Researcher: Which surface of the target, a DUF4176 domain-containing protein from Clostridia, does this nanobody cover?

The target sequence is: MSQKNYLPIGSVVLLKEGKKRLMIYGRRQLVKDGEKEYDYSACLYPEGMLNSKDVVLFNHDQIQMIYFIGFQDIEELHFRSLLKNSDE

The starting nanobody is: QVQLVETGGGLVQPGGSLRLSCTASGFTVSDSAMNWVRQAPGKGLEWLSGIIGSLGSTYYADSVKGRFTISRDNAKNTLYLQMNSLQPDDTAVYFCAKGPRGILIVGPGIDELDYWGQGTQVTVSS

Predicted starting complex, target first:
């Protein structure tokens, strides 16, 4: 069961492995027909989604620095709780 | 059909340099996340580096950061790995590999790599 405190979408981060900042747009991302899960999907910052295919997948423990924490309101907090509970 | 062919391996002395090439066919390297991976004798696969995006955003494992440089030449549809300051621990078979279209998995996601080259041997020995 994952108890991770996910960053909100829109957060801008830097990974230990790279020098290019990323903006998070997805959380609990499934690949290989659901066989593998990654904590985040992100686009390159500041480019964004120049095309629909430039996506970087990574896990929370790879984040070296958080430059911006995305918008958090009651709607986001509710969805974040659903992400945590789906582990059961 | 997708093919990846690595060249440029060989024997080099400690402290030396090599440049590996990976010529791709059947797809455009700039449209894909491209990776370098190695396998040392008796060891598992180790992800080394990746590149993604039209401007070429690069990522490196800690073990090679500062010594290795990933690059590509889109006109030649070729991926490169410049390896400097080589040490005996860098002895391995080096592979280039293509991830799923447009997706770079940073770090230990090696089993998500779709297509692999045959590999090229790099031996660092005095």
């Amino acid at each position: 069961m994952s108890q991770k405190n996910y960053l909100p979408i829109g957060s801008v981060v830097l990974l230990k492995e790279g020098k290019k900042r990323l903006m998070i747009y997805g959380r609990r991302q499934l690949v290989k027909d659901g066989e593998k899960e990654y904590d985040y999907s992100a686009c390159l910052y500041p480019e964004g989604m120049l095309n629909s295919k430039d996506v970087v997948l990574f896990n929370h423990d790879q984040i070296q620095m958080i430059y911006f924490i995305g918008f958090q309101d009651i709607e986001e907090l509710h969805f974040r709780s659903l992400l945590k509970n789906s582990d059961e | 059909q997708v093919q990846l062919v690595e060249t440029g391996g060989g024997l080099v002395q400690p402290g030396g340099s090599l440049r590996l090439s990976c010529t791709a066919s059947g797809f455009t390297v700039s449209d894909s996340a491209m990776n370098w991976v190695r396998q040392a004798p008796g060891k598992g696969l180790e992800w080394l580096s990746g590149i993604i995006g039209s401007l070429g955003s690069t990522y490196y494992a800690d073990s090679v950061k500062g010594r290795f440089t990933i690059s590509r030449d889109n006109a030649k549809n070729t991926l490169y790995l410049q390896m400097n300051s080589l040490q005996p621990d860098d002895t391995a078979v080096y592979f280039c590999a293509k991830g799923p279209r447009g997706i770079l998995i940073v770090g230990p996601g090696i089993d998500e790599l779709d297509y692999w080259g045959q590999g090229t041997q790099v031996t660092v020995s005095s």

Modeller: It covers strands bearing target L15, Y38, L44 and V55 to L57, bordered by charged loops. The binder's CDR3 pairs backbone to backbone with target V55 and L57, while CDR2 and nearby framework meet the target's K16 to K20 loop. Numbering is sequential along each chain, not by antibody convention. All structures and binding outcomes here are computed, not measured.

Researcher: What does Y59→R/D111→P do to affinity?

Modeller: It sharply reduces predicted affinity. Binder Y59 rests against target E17 and G18, while binder D111 forms a salt bridge with target K36 and a backbone hydrogen bond to K32. Proline lacks both the charge and the backbone NH, but the mutant has no reliable pose, and either mutation could be responsible.

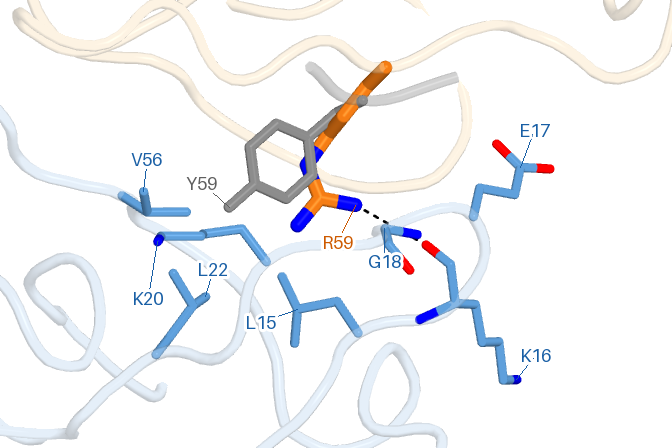
Y59→R is shown near target E17, G18 and K20, with the old side chain gray, the new one orange and target residues blue. Throughout, dashed lines are the polar contacts of just the one model drawn; only those that persist from model to model count as bonds in the text.

Researcher: Any binding benefit from L104→K?

Modeller: None. It's a large predicted liability. In CDR3, L104 makes backbone hydrogen bonds with target V55 and L57. The mutant cannot be placed confidently; a charge may be costly beside this nonpolar strand.

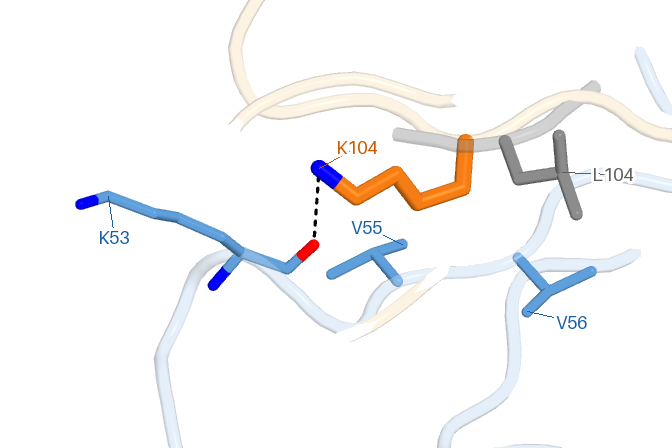
L104→K is shown with target K53, V55 and V56.

Researcher: What does G102→L/L104→I do to the strength of the complex?

Modeller: It's predicted to weaken it. Both original residues pair with the target strand at V55, and the mutant's placement is uncertain. Added bulk at 102 or branching near the backbone at 104 might disturb the pairing.

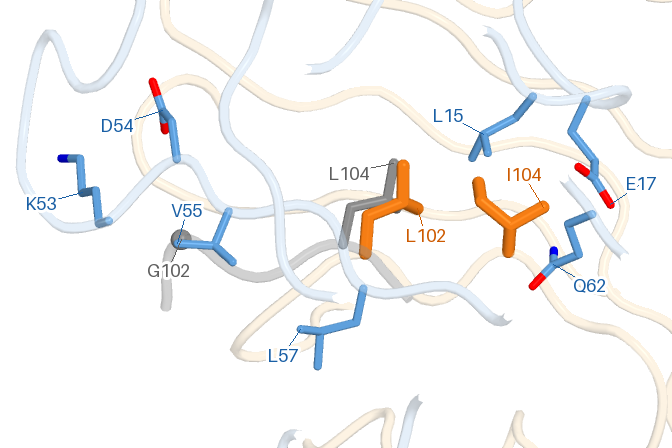
G102→L/L104→I is laid onto the earlier design's pose, near target D54, V55 and L57.

Researcher: How does G53→W affect affinity?

Modeller: It reduces computed affinity. This CDR2 glycine only grazes target L44 and D54. Tryptophan may not fit there, though no dependable pose shows where it goes.

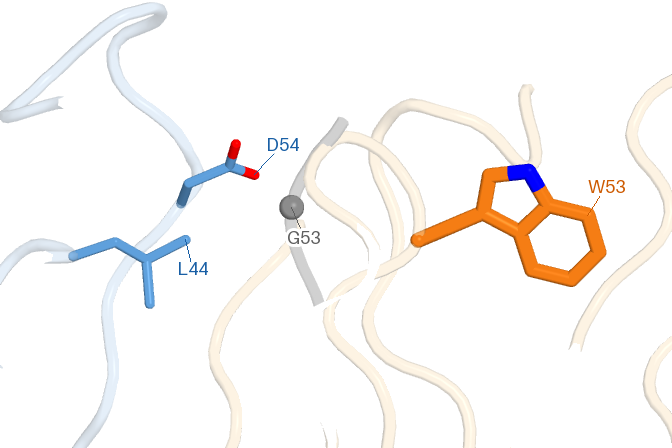
G53→W is laid onto the earlier design's pose, beside target L44 and D54.

Researcher: Is there any benefit from Y59→R/I103→W?

Modeller: None, and the predicted penalty is large. The mutant replaces both the ring against target E17 and G18 and the CDR3 isoleucine against target L57. Its pose is unresolved. Both mutants containing Y59→R fare badly, but neither isolates it.

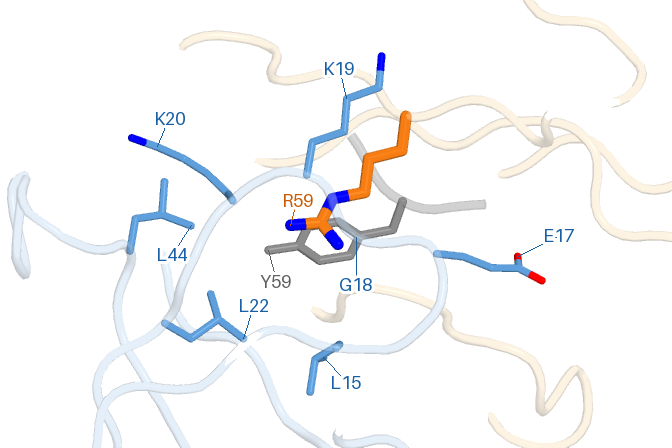
Y59→R is shown with target E17, G18, K19 and K20.

Researcher: What does S54→T/T58→A do to the complex?

Modeller: It's predicted to strengthen it, so this replaces the start as the best design so far. In CDR2, position 54 now brushes target N51 as well as D54, while 58 stays at the fringe of target E17 to K19. Binder D111 loses its hydrogen bond to target K32. These contacts don't explain the gain.

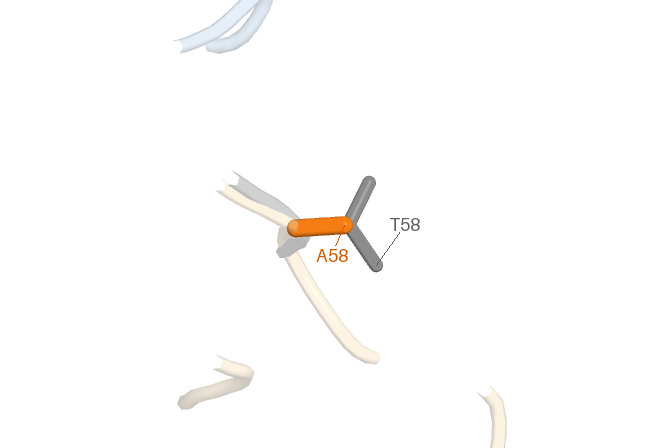
T58→A is shown, with no target residue close enough to draw.

Researcher: On that design, what does E112→Y do to affinity?

Modeller: It leaves predicted affinity about the same and isn't kept. This CDR3 position shifts from touching target V31 to target K32 and K36, and binder Y59 gains contact with target L15. Added contacts need not mean a better design.

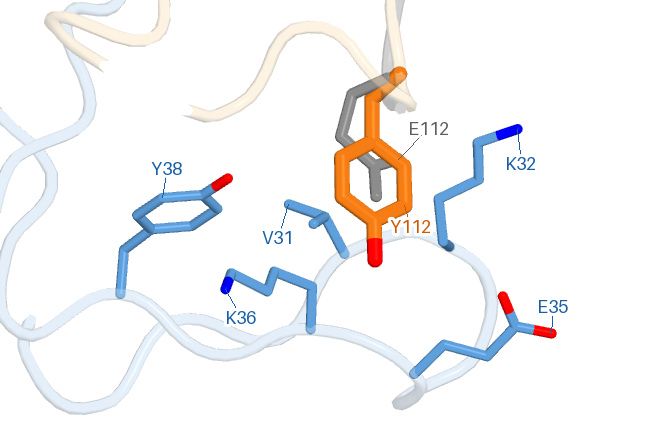
E112→Y is shown with target V31, K32, K36 and Y38.

Researcher: Any binding benefit from S57→A?

Modeller: Yes, a predicted benefit, and it carries forward. The CDR2 serine lies against target K20; alanine meets both K20 and L44, and binder Y59 gains a hydrogen bond to the target K20 backbone. A methyl group plausibly suits leucine and lysine's hydrocarbon stem better than a hydroxyl does.

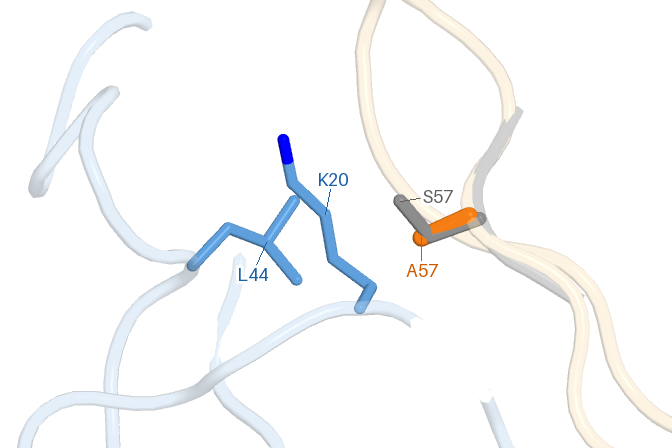
S57→A is shown with target K20 and L44.

Researcher: How does I52→W change the strength of the complex?

Modeller: It greatly weakens the modelled complex. In CDR2, I52 sits against target D54. With tryptophan no trustworthy pose emerges, perhaps because the rings need too much room.

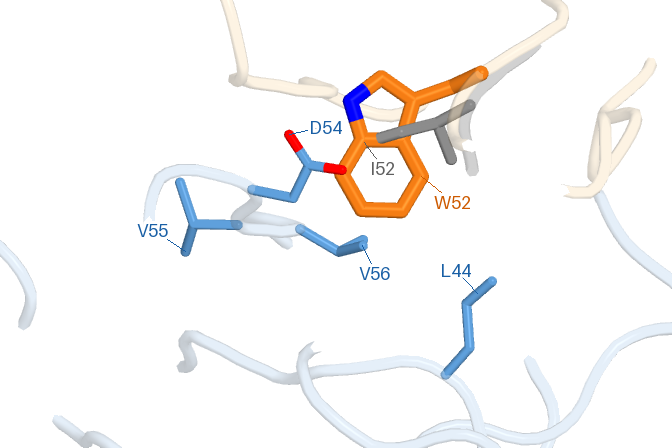
I52→W is shown with target L44, D54, V55 and V56.

Researcher: What happens to affinity with R101→D/E112→A?

Modeller: Little is predicted to change, so neither CDR3 mutation is kept. Position 101 has no consistent target contact before or after, and alanine at 112 touches target K32 as glutamate does. Neither original charge appears essential, although opposing effects could cancel.

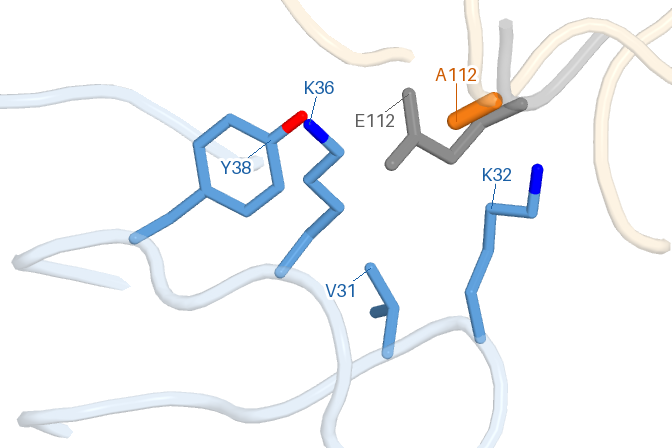
E112→A is shown with target V31, K32, K36 and Y38.

Researcher: Does binding benefit from G102→A/G109→A?

Modeller: No, it's a major predicted liability. Binder A102 keeps the backbone bond to target V55 and adds contact with D54, while binder position 109 still skims target Y38. The contacts don't account for the loss. CDR3 may need the backbone freedom of one or both glycines.

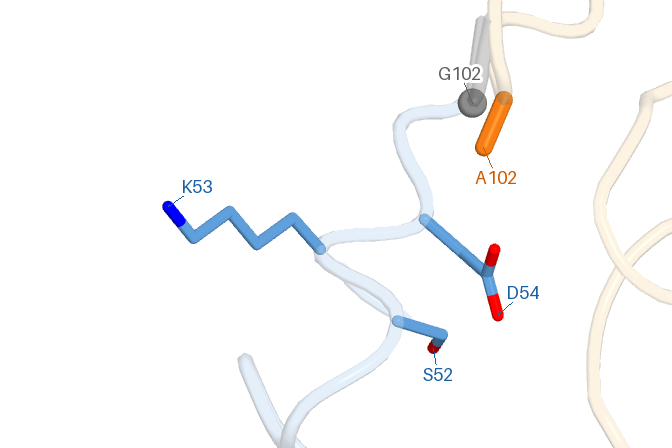
G102→A is shown with target S52, K53 and D54.

Researcher: What does G53→K/L104→Y do to the complex?

Modeller: It's predicted to weaken it greatly. Binder K53 forms a salt bridge with target D54, and binder Y104 keeps the strand pairing. Binder W47 also gains contact with target E17, and binder L55 with target E47 and L50. However, binder I52 leaves target D54, binder Y59 loses its bond to target K20, and binder E112 leaves target K32. The larger side chains may shift the interface at a cost the salt bridge cannot repay.

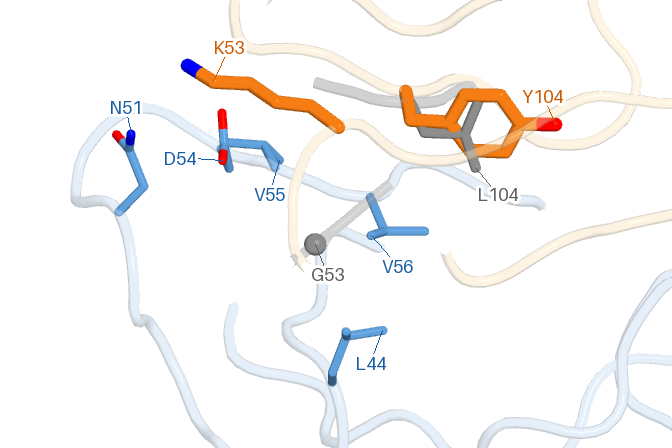
G53→K/L104→Y is shown with target L44, D54, V55 and V56.

Researcher: What does G102→Y/L104→F do to affinity?

Modeller: It lowers expected affinity steeply. The backbone bonds persist, the tyrosine reaches target K53, the phenylalanine meets target V56, and binder W47 touches target E17. Those gains leave the result unexplained, though aromatic bulk might strain the paired loop.

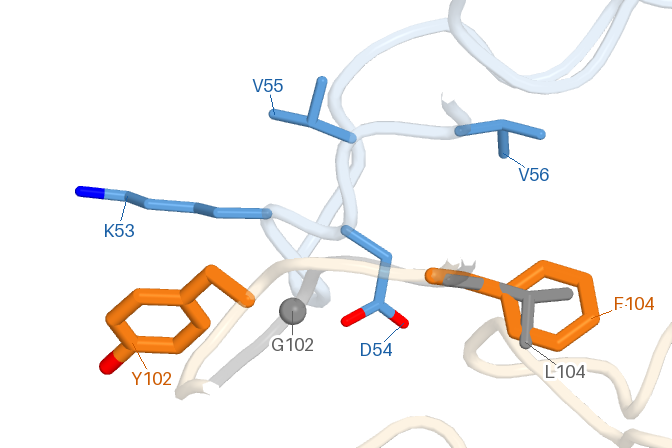
G102→Y/L104→F is shown with target K53, D54, V55 and V56.

Researcher: Any benefit from Y59→A?

Modeller: None. Predicted binding is far worse, with no convincing pose. This CDR2 tyrosine covers target E17 and G18 and hydrogen-bonds to the K20 backbone. Alanine has neither ring nor hydroxyl, and as the only mutation it suggests that Y59 anchors the binder on this loop.

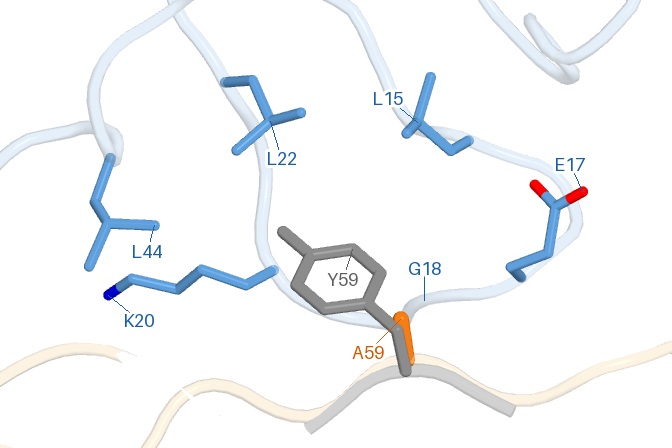
Y59→A is shown with target E17, G18 and K20.

Researcher: How does R101→P/G109→P affect the strength of the complex?

Modeller: It weakens the computed complex. Binder position 101 goes from no stable contact to grazing target K53, and binder 109 brushes target K36 as well as Y38. Either proline might restrict CDR3 unfavorably.

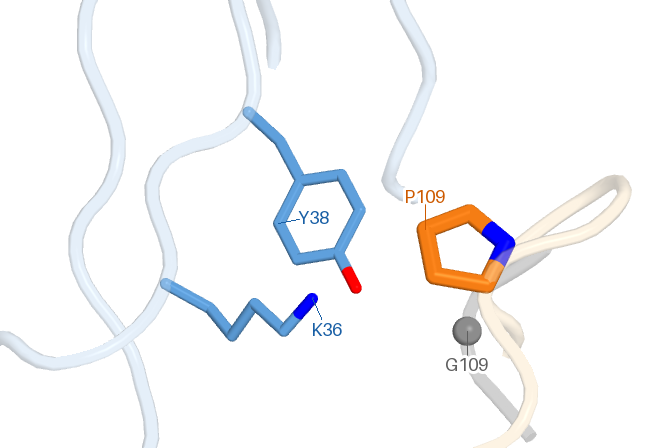
G109→P is shown with target K36 and Y38.

Researcher: What does E112→R do to affinity?

Modeller: It's predicted to reduce it. Arginine retains the contact with target K32, and binder Y59 gains one with target L15. Since the tyrosine and alanine mutants are roughly neutral, repulsion from target K32 and K36 seems a likelier cause than losing glutamate.

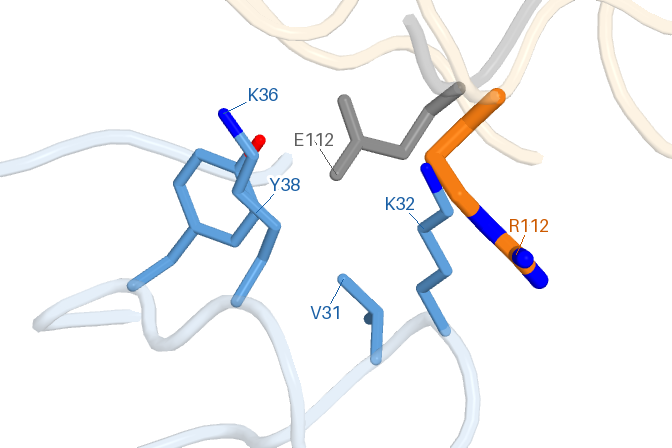
E112→R is shown with target V31, K32, K36 and Y38.

Researcher: Any binding benefit from A33→G/P108→N?

Modeller: Yes, a predicted gain, making this the best design so far. In CDR3, P108 has no lasting target contact, whereas N108 makes backbone hydrogen bonds to target K36 and Y38. Replacing proline may let the backbone settle there. Position 33, in CDR1, makes no regular contact either way, but could contribute indirectly.

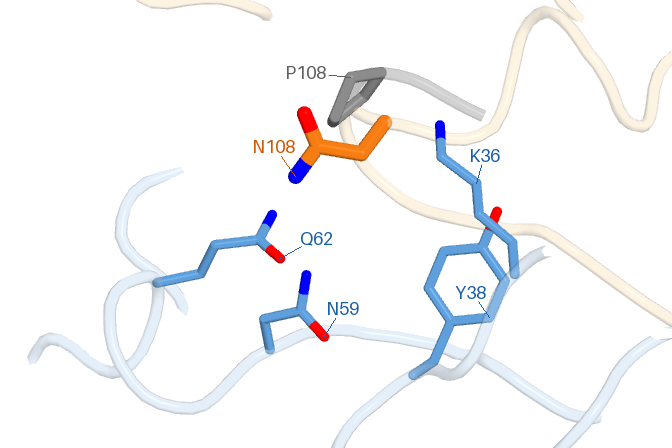
P108→N is shown with target K36, Y38, N59 and Q62.

Researcher: What does A58→E/G107→L do to that complex?

Modeller: Nothing notable is predicted, so neither is kept. Binder position 58 remains peripheral to target E17 to K19. Leucine at 107 rests on target Q62, which glycine hardly reaches, but a salt bridge between binder D31 and target K53 disappears. The two effects may offset each other.

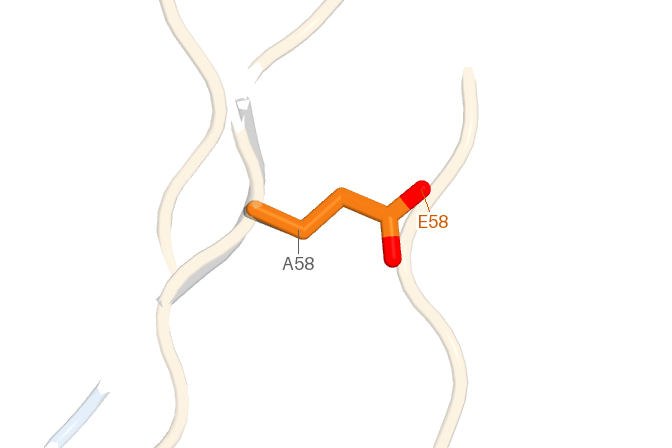
A58→E is shown, with no target residue near enough to draw.

Researcher: How does L104→R affect affinity?

Modeller: It greatly reduces predicted affinity. Where leucine pairs with target V55 and L57, arginine yields no reliable pose. As with lysine, a long, positive side chain seems poorly suited to this strand.

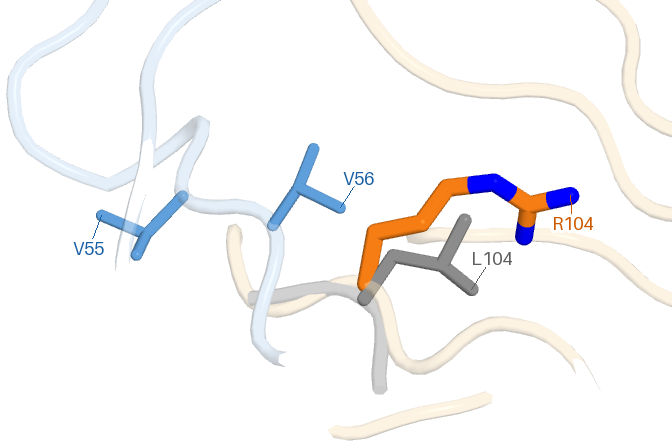
L104→R is shown with target V55 and V56.

Researcher: Which design is best overall?

Modeller: The one carrying A33→G/S54→T/S57→A/T58→A/P108→N. It is predicted to bind far better than the start, with a confidently modelled interface.

Its sequence is: QVQLVETGGGLVQPGGSLRLSCTASGFTVSDSGMNWVRQAPGKGLEWLSGIIGTLGAAYYADSVKGRFTISRDNAKNTLYLQMNSLQPDDTAVYFCAKGPRGILIVGNGIDELDYWGQGTQVTVSS

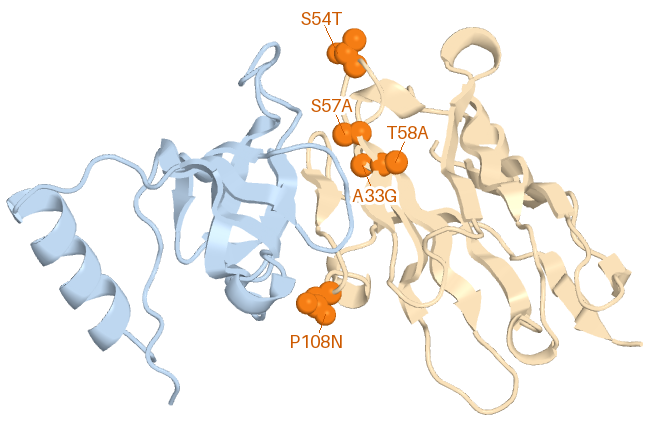
The final complex is shown with the target pale blue, the binder pale orange and side chains that differ from the start as orange spheres.

Researcher: What does this target want from a binder?

Modeller: The predictions favor a CDR3 whose G102, L104 and V106 pair with the target backbone at V55 and L57, with aliphatic binder residues I103, I105 and V106 covering target L57, Y38 and L15. Glycine at 102 and 109 and leucine at 104 fare best, although only the charged replacements at 104 appear alone. Asparagine at 108, introduced with glycine at 33, adds backbone bonds.

On the CDR2 side, they favor tyrosine at 59, small nonpolar alanine at 57, isoleucine at 52 and glycine at 53, plus the T54 and A58 pair. Binder framework residues Y60 and K65 hold the backbone of target E17 and K16, though no mutant tests them.

They disfavor positive charge at binder 104 or 112, bulky replacements at 52, 53 or 102, and prolines at 101 and 109 together, even when such mutations add contacts.